A nanobody against an AsnC/Lrp ligand binding domain

A histidine on a helix of the target offers the binder a ring to lie against, with leucine, lysine and arginine as neighbours and a strand running nearby. The target is an AsnC/Lrp ligand binding domain-containing transcription regulator from a Candidatus Lokiarchaeota archaeon, and the binder is a nanobody of 124 residues. All structures and outcomes here are computed, and none comes from an experiment.

Target sequence: MKLIIINIKMTECYIFLKIQTGFVEDAVLKLKEMEEVSEANVVTGSIDAIVKVQGDDIQMISNVILKRIHRIDGIERTSTHFIVPL

Starting nanobody: QVQLVESGGGSVQAGGSLRLSCAASGSISRFNYMAWFRQAPGKGREGVAVIKKDGSTRDAVKGRFTISQDNAKNTLYLQMNSLKPEDTAMYYCAADRVDFGDDYAFDPDIYLYWGQGTQVTVSS

The predicted pose of the binder on its target:
């Protein structure tokens, strides 16, 4: 049996979140519990939090991970920005 | 929890018109996106028209269909003109409270709330 080594490159994105007042801490804690979320931070400014997400491909992030994020109480708006490797 | 109920489907001859309605059990002003999708036998669910909270709309197929809403009646509409046999499908009303961005507006998998559908049959 020959071992096949596949170089798998994960797809990464930042998701900017607008979160309803009073829900920010709980929402960010739930985001941190997701295995696909590598960073989750409350930030100052016009948005409330920024998360970094990784998945197998764009479809995984868009169809699975983003939908799970949308079900977290308090999430009002998401803006997904895929990282372009240079 | 909001329930969506479609009505106005039926049988019509090619070239005819129908107006679909989607009544919501709660205020539709909470939704950032509302949309009509359709599903023909053996095919996937496809987007037909989308309306955003700000009233802007995105294209119904080739300009024949127009999406609109009446916030006072908590009702979404789809005006379907110049109907063709290929428009035969189950039509679904969908909605979501999250502003997830226009790139996802025609993705049926992103929407949380769905009606049970209303059948439209267009005979030649």
């Amino acid at each position: 049996m020959k071992l096949i080594i596949i170089n798998i490159k994960m797809t990464e994105c930042y998701i900017f979140l607008k979160i309803q007042t009073g829900f920010v801490e709980d929402a960010v804690l739930k985001l941190k519990e997701m295995e696909e979320v590598s960073e989750a931070n409350v930030v100052t400014g016009s948005i409330d939090a920024i998360v970094k997400v990784q998945g197998d491909d764009i479809q995984m992030i868009s169809n699975v991970i983003l939908k799970r994020i949308h079900r977290i109480d308090g999430i009002e708006r998401t803006s997904t920005h895929f990282i372009v490797p240079l | 929890q909001v329930q969506l109920v479609e009505s106005g489907g039926g049988s019509v001859q090619a070239g005819g018109s129908l107006r679909l309605s989607c009544a919501a059990s709660g205020s539709i002003s909470r939704f950032n996106y509302m949309a009509w999708f359709r599903q023909a036998p053996g095919k996937g669910r496809e987007g037909v028209a989308v309306i955003k909270k700000d009233g802007s709309t995105r294209d119904a197929v080739k300009g024949r269909f127009t999406i609109s809403q009446d916030n006072a009646k908590n009702t979404l509409y789809l005006q379907m003109n110049s109907l063709k046999p290929e428009d035969t499908a189950m039509y679904y009303c969908a909605a979501d409270r999250v502003d997830f961005g226009d790139d996802y507006a025609f993705d049926p998998d992103i929407y949380l709330y769905w009606g049970q559908g209303t059948q439209v049959t267009v005979s030649s």

Numbering runs sequentially along each chain and follows no antibody scheme. The histidine is the target's His70, in a helical stretch from Ser62 to Arg71. Ile75 lies in a loop, and Glu76 through Thr80 and Phe82 are strand residues.

The nanobody meets this surface with its CDR3 loop, and every replacement below falls within it. The binder's Val98, Phe100 and Ile110 gather around His70, Asp99 pairs with the strand, and Tyr104 lies against Ser62 and Leu66. Each variant is compared with the baseline, the best design up to that point, which at first is the starting nanobody.

The first variant changes isoleucine 110 to glycine, and predicted affinity decreases sharply. The isoleucine rests against the target's Leu66 and His70, whereas the variant cannot be placed on the target with confidence. Glycine probably leaves that patch uncovered and loosens the loop as well.

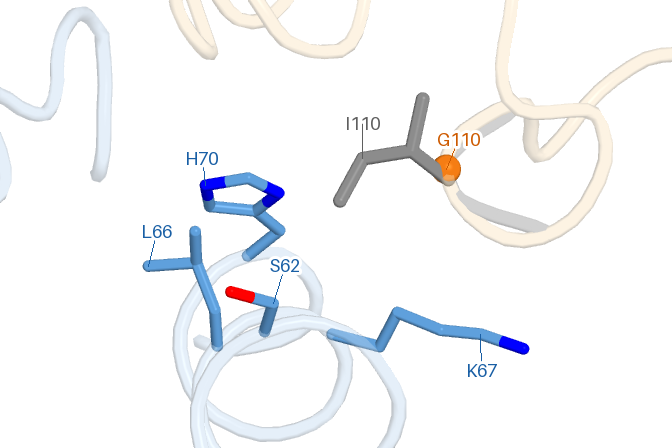
Isoleucine 110 to glycine, overlaid on the baseline pose near Leu66 and His70, with the old side chain gray, the new one orange and target residues blue. Only one of the repeated predictions is pictured each time, with dashes for its possible hydrogen bonds; the text counts only contacts that most of the models share.

Changing valine 98 to serine brings a large decrease in predicted affinity. The valine lies against the target's His70 and Arg77, spanning helix and strand, and no reliable binding mode emerges with serine. A small polar group is presumably a poor substitute for branched hydrocarbon here.

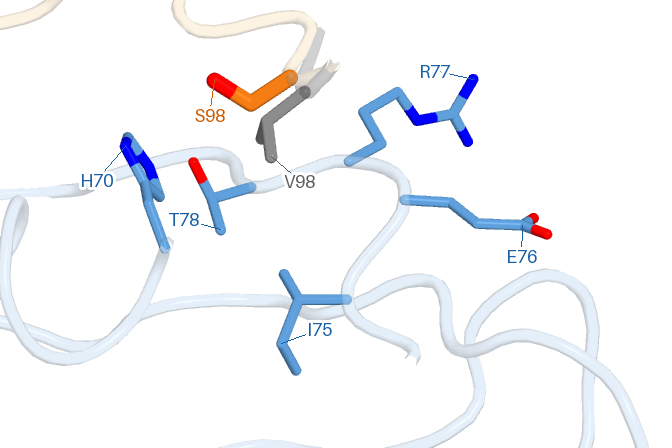
Valine 98 to serine, overlaid on the baseline pose near His70, Ile75 and Arg77.

With arginine 97 to proline, predicted affinity decreases steeply. The arginine hydrogen bonds to the backbone of the target's His70 and Ile75, while the variant's position is uncertain. Proline cannot donate hydrogen bonds and restricts the backbone, and either property could be responsible.

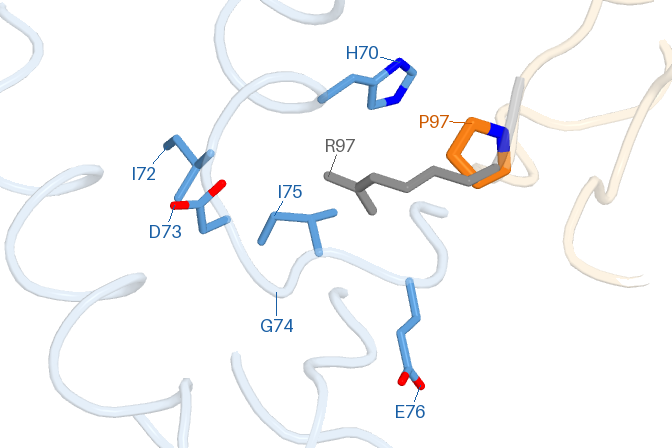
Arginine 97 to proline, overlaid on the baseline pose near His70 and Ile75.

Next comes tyrosine 104 to glutamate, for which predicted affinity decreases greatly. The tyrosine sits against the target's Ser62 and Leu66 and hydrogen bonds to the serine. The glutamate variant finds no dependable placement, plausibly because it trades a broad ring for a charge beside a leucine.

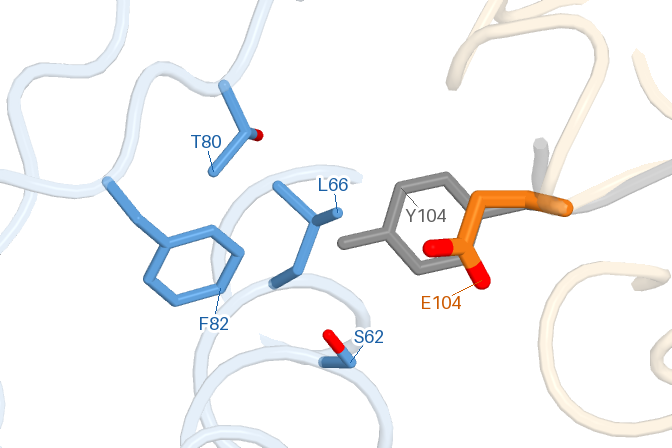
Tyrosine 104 to glutamate, overlaid on the baseline pose near Ser62, Leu66, Thr80 and Phe82.

Arginine 97 to serine is combined with aspartate 99 to tyrosine, and predicted affinity decreases by a wide margin. In the baseline, the arginine reaches the target's backbone, while the aspartate pairs main chain to main chain with Glu76 and Thr78 and leans on Arg77. The variant has no trustworthy structure on the target, and the two effects cannot be separated.

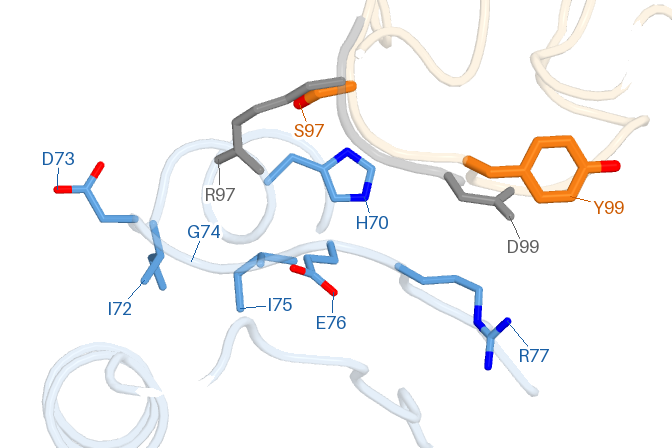
Arginine 97 to serine and aspartate 99 to tyrosine, overlaid on the baseline pose near His70, Ile75, Glu76 and Arg77.

For valine 98 to tyrosine, the decrease in predicted affinity is large. A modest side chain against the target's His70 and Arg77 gives way to a bulky ring, and the complex is no longer modelled with confidence. Taken with the serine result, this suggests a position that needs something both compact and nonpolar.

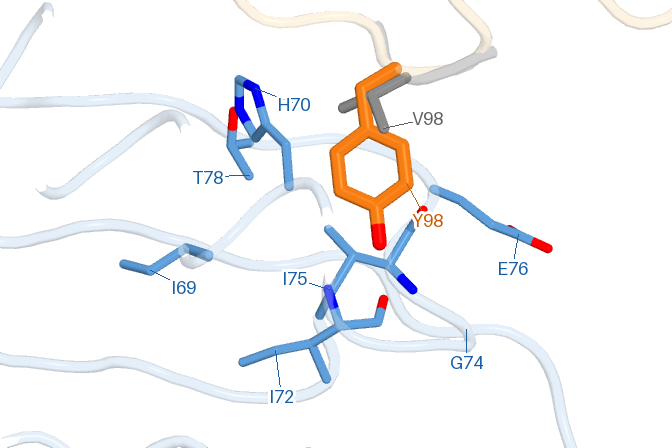
Valine 98 to tyrosine, overlaid on the baseline pose near His70, Ile75 and Thr78.

When aspartate 107 to valine accompanies aspartate 109 to asparagine, predicted affinity increases. Position 107 only grazes the target's Asn63 before and after. Position 109 gives up a backbone hydrogen bond to Lys67 and settles against Asn63, and the binder's Tyr104 gains contact with Thr80. Shedding negative charge or reshaping the loop may help, but this variant cannot assign the credit. Both replacements enter the baseline.

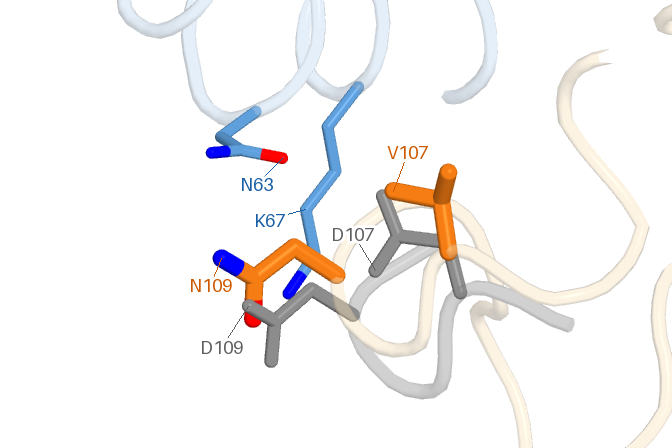
Aspartate 107 to valine and aspartate 109 to asparagine, with the target's Asn63 and Lys67.

On that baseline, glycine 101 to aspartate increases predicted affinity. The glycine hardly reaches the target's Thr78, but the aspartate lies against Ser79 and hydrogen bonds to the backbone of Thr80. Extending the hold along the strand appears to outweigh the loss of the contact between the binder's Tyr104 and Thr80. Asp101 is carried forward.

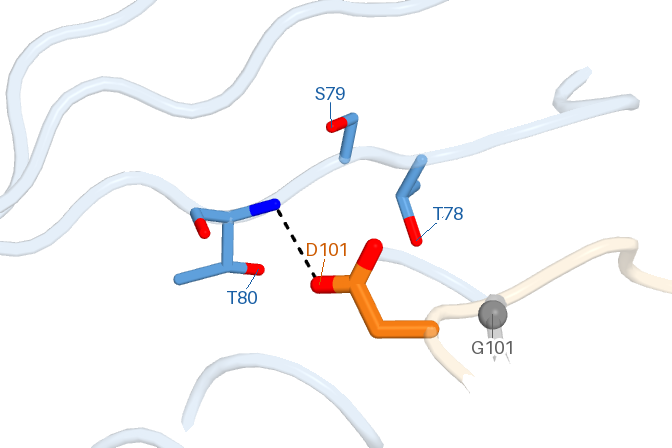
Glycine 101 to aspartate, with the target's Thr78, Ser79 and Thr80.

The replacement of valine 107 to proline sharply decreases predicted affinity. A faint contact with the target's Asn63 disappears, while the binder's Val98 gains contact with Arg77 and its Asn109 hydrogen bonds to Asn63. These contacts do not explain the loss. Proline may strain the loop, particularly as the next residue is already a proline.

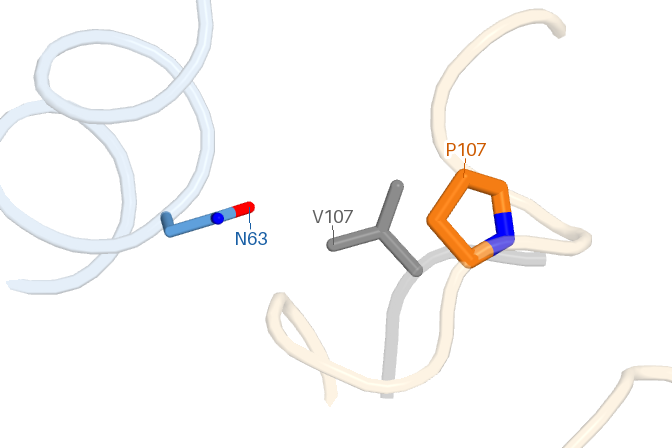
Valine 107 to proline, with the target's Asn63.

Tyrosine 104 to phenylalanine removes just a hydroxyl, and predicted affinity increases. In the current baseline the tyrosine touches the target's Ser62 and Leu66 but no longer hydrogen bonds to the serine. Phenylalanine keeps those contacts and reaches Thr80 and Phe82, and the binder's Asp101 gains a further hydrogen bond to Thr80. The plain ring seems to fit better between helix and strand, consistent with the poor showing of glutamate. Phe104 joins the baseline.

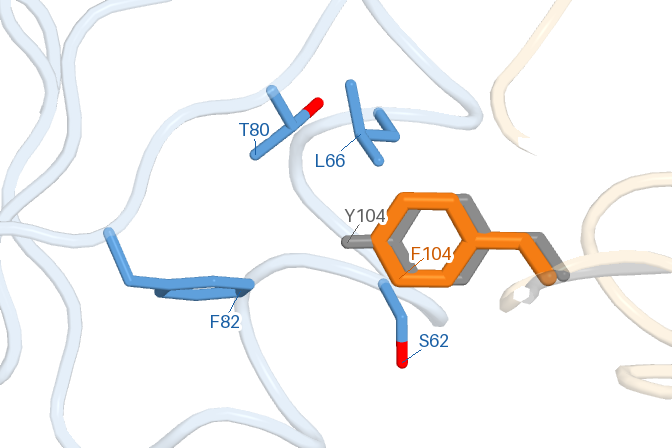
Tyrosine 104 to phenylalanine, with the target's Ser62, Leu66, Thr80 and Phe82.

With asparagine 109 to glutamate, predicted affinity is essentially unchanged. Either side chain rests against the target's Asn63, so the added length and charge seem to matter little. The baseline keeps asparagine.

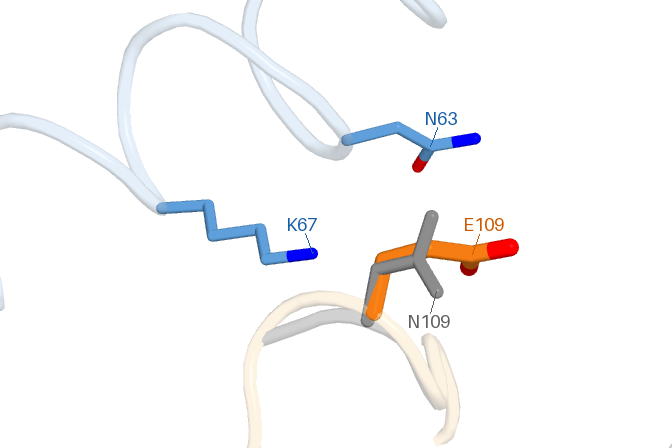
Asparagine 109 to glutamate, with the target's Asn63 and Lys67.

Isoleucine 110 to glycine is now made in the current baseline, and predicted affinity decreases. Contact with the target's His70 gives way to glancing approaches to Leu66 and Arg71. The binder's Val107 picks up Leu66 and its Asn109 swaps packing for a hydrogen bond with Asn63, but Phe104 loses Thr80 and Phe82. The isoleucine thus seems to help seat other parts of the loop. The penalty is milder than in the starting nanobody, perhaps because the replacements kept since then provide support.

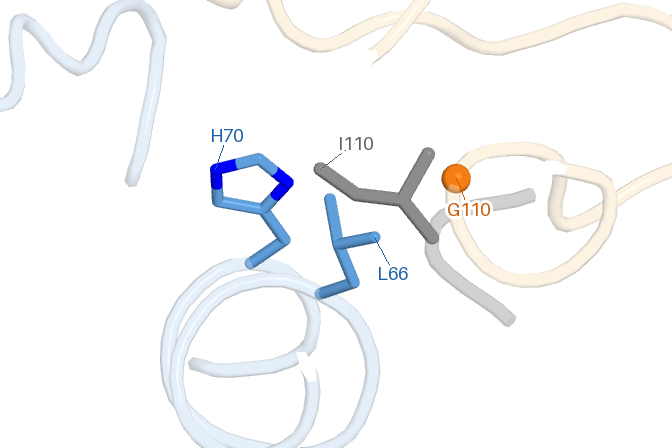
Isoleucine 110 to glycine, with the target's Leu66 and His70.

Pairing aspartate 103 to leucine with asparagine 109 to aspartate leaves predicted affinity about level. Asp103 has no lasting contact with the target, and leucine only brushes Phe82. Position 109 stays against Asn63. The extra hydrophobic group apparently buries too little to matter, and neither replacement is kept.

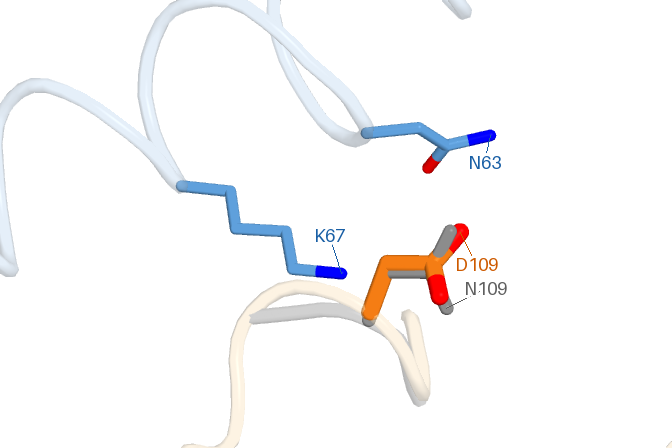
Asparagine 109 to aspartate, with the target's Asn63 and Lys67.

After arginine 97 to glycine, predicted affinity decreases heavily. The arginine in this baseline only skims the target's Glu76, yet without it the nanobody has no convincing placement. Direct contacts do not account for this. Arg97 may support the shape of the loop or offset its many acidic residues, which would also fit the proline and serine variants.

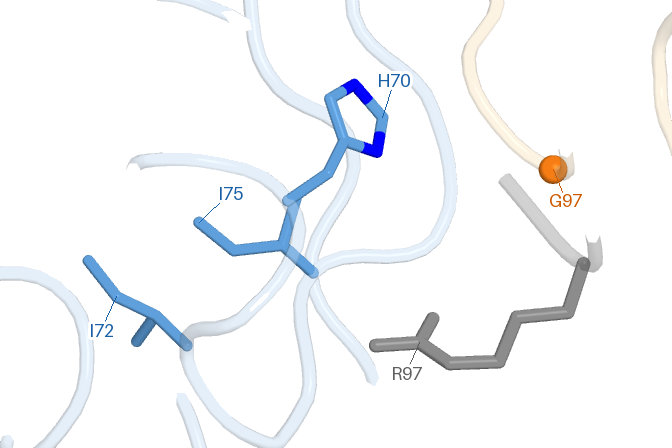
Arginine 97 to glycine, with the target's His70, Ile72 and Ile75.

Aspartate 101 to serine together with isoleucine 110 to glycine decreases predicted affinity. Serine keeps the hydrogen bond to the backbone of the target's Thr80 and adds main-chain pairing with Thr78, but loses Ser79 and the further bond to Thr80. Gly110 again lets go of His70, and the binder's Phe104 trades Phe82 for Ile65. The glycine alone gives a broadly similar decrease, so serine cannot be said to do harm.

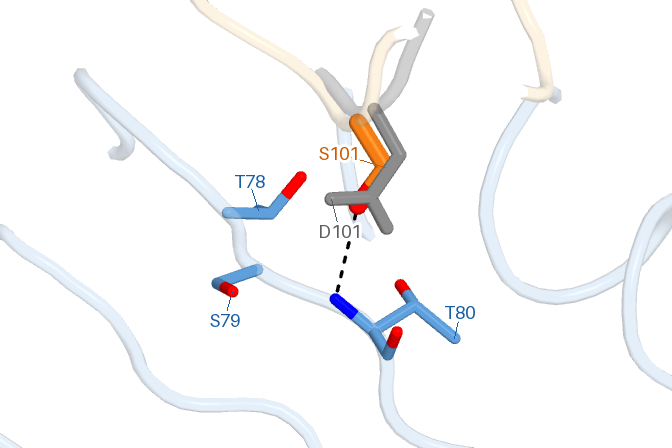
Aspartate 101 to serine, with the target's Thr78, Ser79 and Thr80.

A variant with aspartate 101 to glycine and asparagine 109 to aspartate shows a large decrease in predicted affinity. Glycine forfeits the contact with the target's Ser79 and the hydrogen bonds to Thr80, leaving a slight touch on Thr78. Position 109 still meets Asn63. Position 101 is the likelier cause, since the opposite replacement there is favourable on its own.

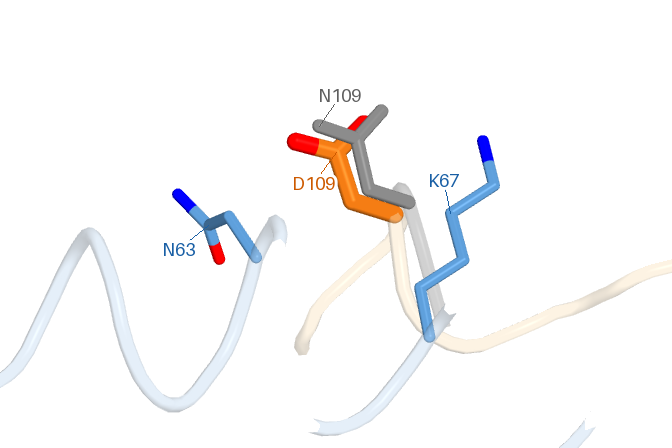
Asparagine 109 to aspartate, with the target's Asn63 and Lys67.

Combining aspartate 99 to tyrosine with phenylalanine 100 to serine decreases predicted affinity severely. Tyrosine preserves the backbone pairing with the target's Glu76 and Thr78 and still leans on Arg77, but the salt bridge that Asp99 now makes with that arginine is gone. Serine scarcely reaches His70, which the phenylalanine covers. New contacts from the binder's Asp96, Val98 and Asn109, to His70, Ile75 and Lys67 respectively, do not compensate. Either replacement, or both, could be responsible.

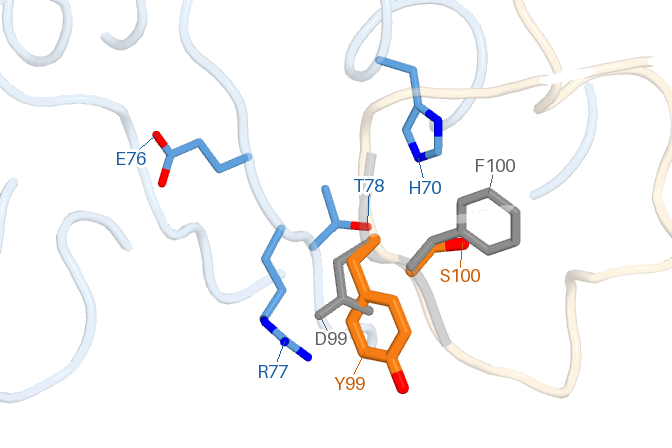
Aspartate 99 to tyrosine and phenylalanine 100 to serine, with the target's His70, Glu76, Arg77 and Thr78.

Asparagine 109 to aspartate on its own makes little difference to predicted affinity. Contact with the target's Asn63 persists, and the baseline stays as it is. This strengthens the case that glycine 101 causes the loss when the two are paired. It also hints that the earlier gain at positions 107 and 109 owes more to the valine, although the background has since changed.

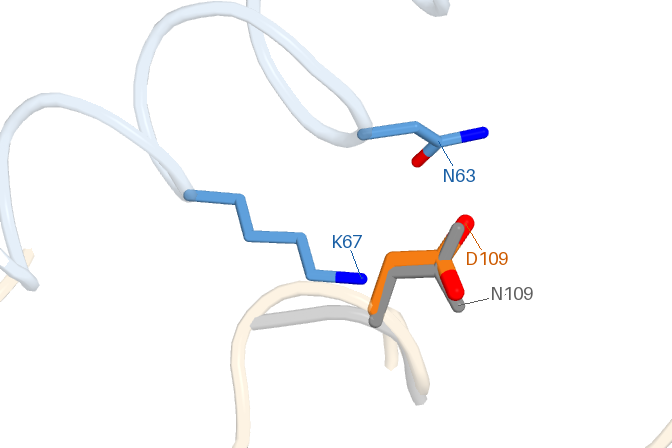
Asparagine 109 to aspartate, with the target's Asn63 and Lys67.

With phenylalanine 100 to asparagine and asparagine 109 to histidine, predicted affinity decreases greatly. The new residues still touch the target's His70 and Asn63, respectively. The binder's Asp101 shifts a hydrogen bond from Thr80 to Ser79, while Asp96 gains one to His70 and Val98 meets Ile75. Losing the aromatic ring against His70 is a plausible cause, given the tolerance of position 109 so far, but histidine there is untested alone.

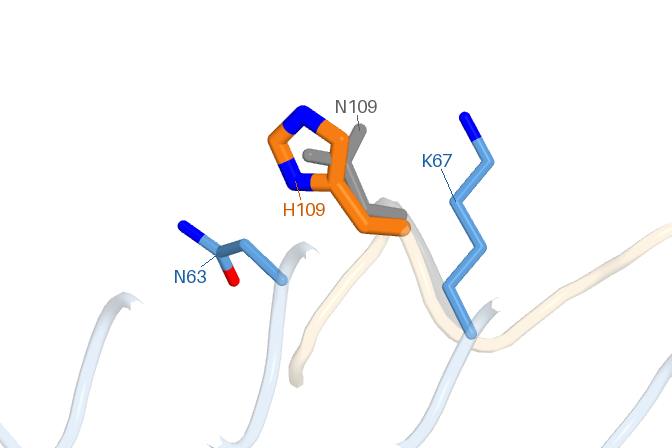
Asparagine 109 to histidine, with the target's Asn63 and Lys67.

The best design overall carries glycine 101 to aspartate, tyrosine 104 to phenylalanine, aspartate 107 to valine and aspartate 109 to asparagine. Its predicted affinity is far higher than that of the starting nanobody, and its interface is modelled with confidence.

Final nanobody: QVQLVESGGGSVQAGGSLRLSCAASGSISRFNYMAWFRQAPGKGREGVAVIKKDGSTRDAVKGRFTISQDNAKNTLYLQMNSLKPEDTAMYYCAADRVDFDDDFAFVPNIYLYWGQGTQVTVSS

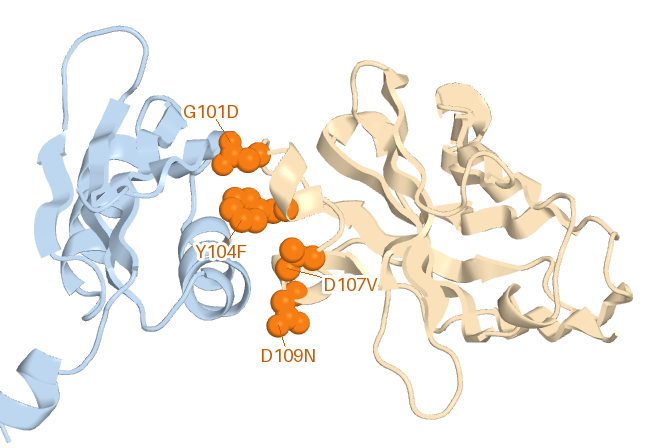
The whole final complex, with the target pale blue, the binder pale orange and the side chains that differ from the start as orange spheres.

The predictions favor a binder that surrounds the target's His70 with nonpolar side chains: a compact valine at 98, an isoleucine at 110 and probably an aromatic ring at 100, though that position is only changed in pairs. They also favor phenylalanine over tyrosine at 104, where the ring meets the target's Ser62, Leu66, Thr80 and Phe82.

Along the strand, the favored contacts are polar. The binder's Asp99 pairs with the backbone of Glu76 and Thr78 and forms a salt bridge with Arg77, and position 101 does best with a short side chain that can hydrogen bond to Thr80, as aspartate does. On the helix, the binder's Asp96 and Leu112 meet Arg71 through a salt bridge and packing, respectively, but neither is tested. Arg97 and Val107 appear worth keeping despite their slight contacts, while position 109 accepts asparagine, aspartate or glutamate about equally.

The predictions disfavor glycine at 97, 101 or 110, proline at 97 or 107, serine or tyrosine at 98, glutamate at 104 and, less certainly, small polar residues at 100.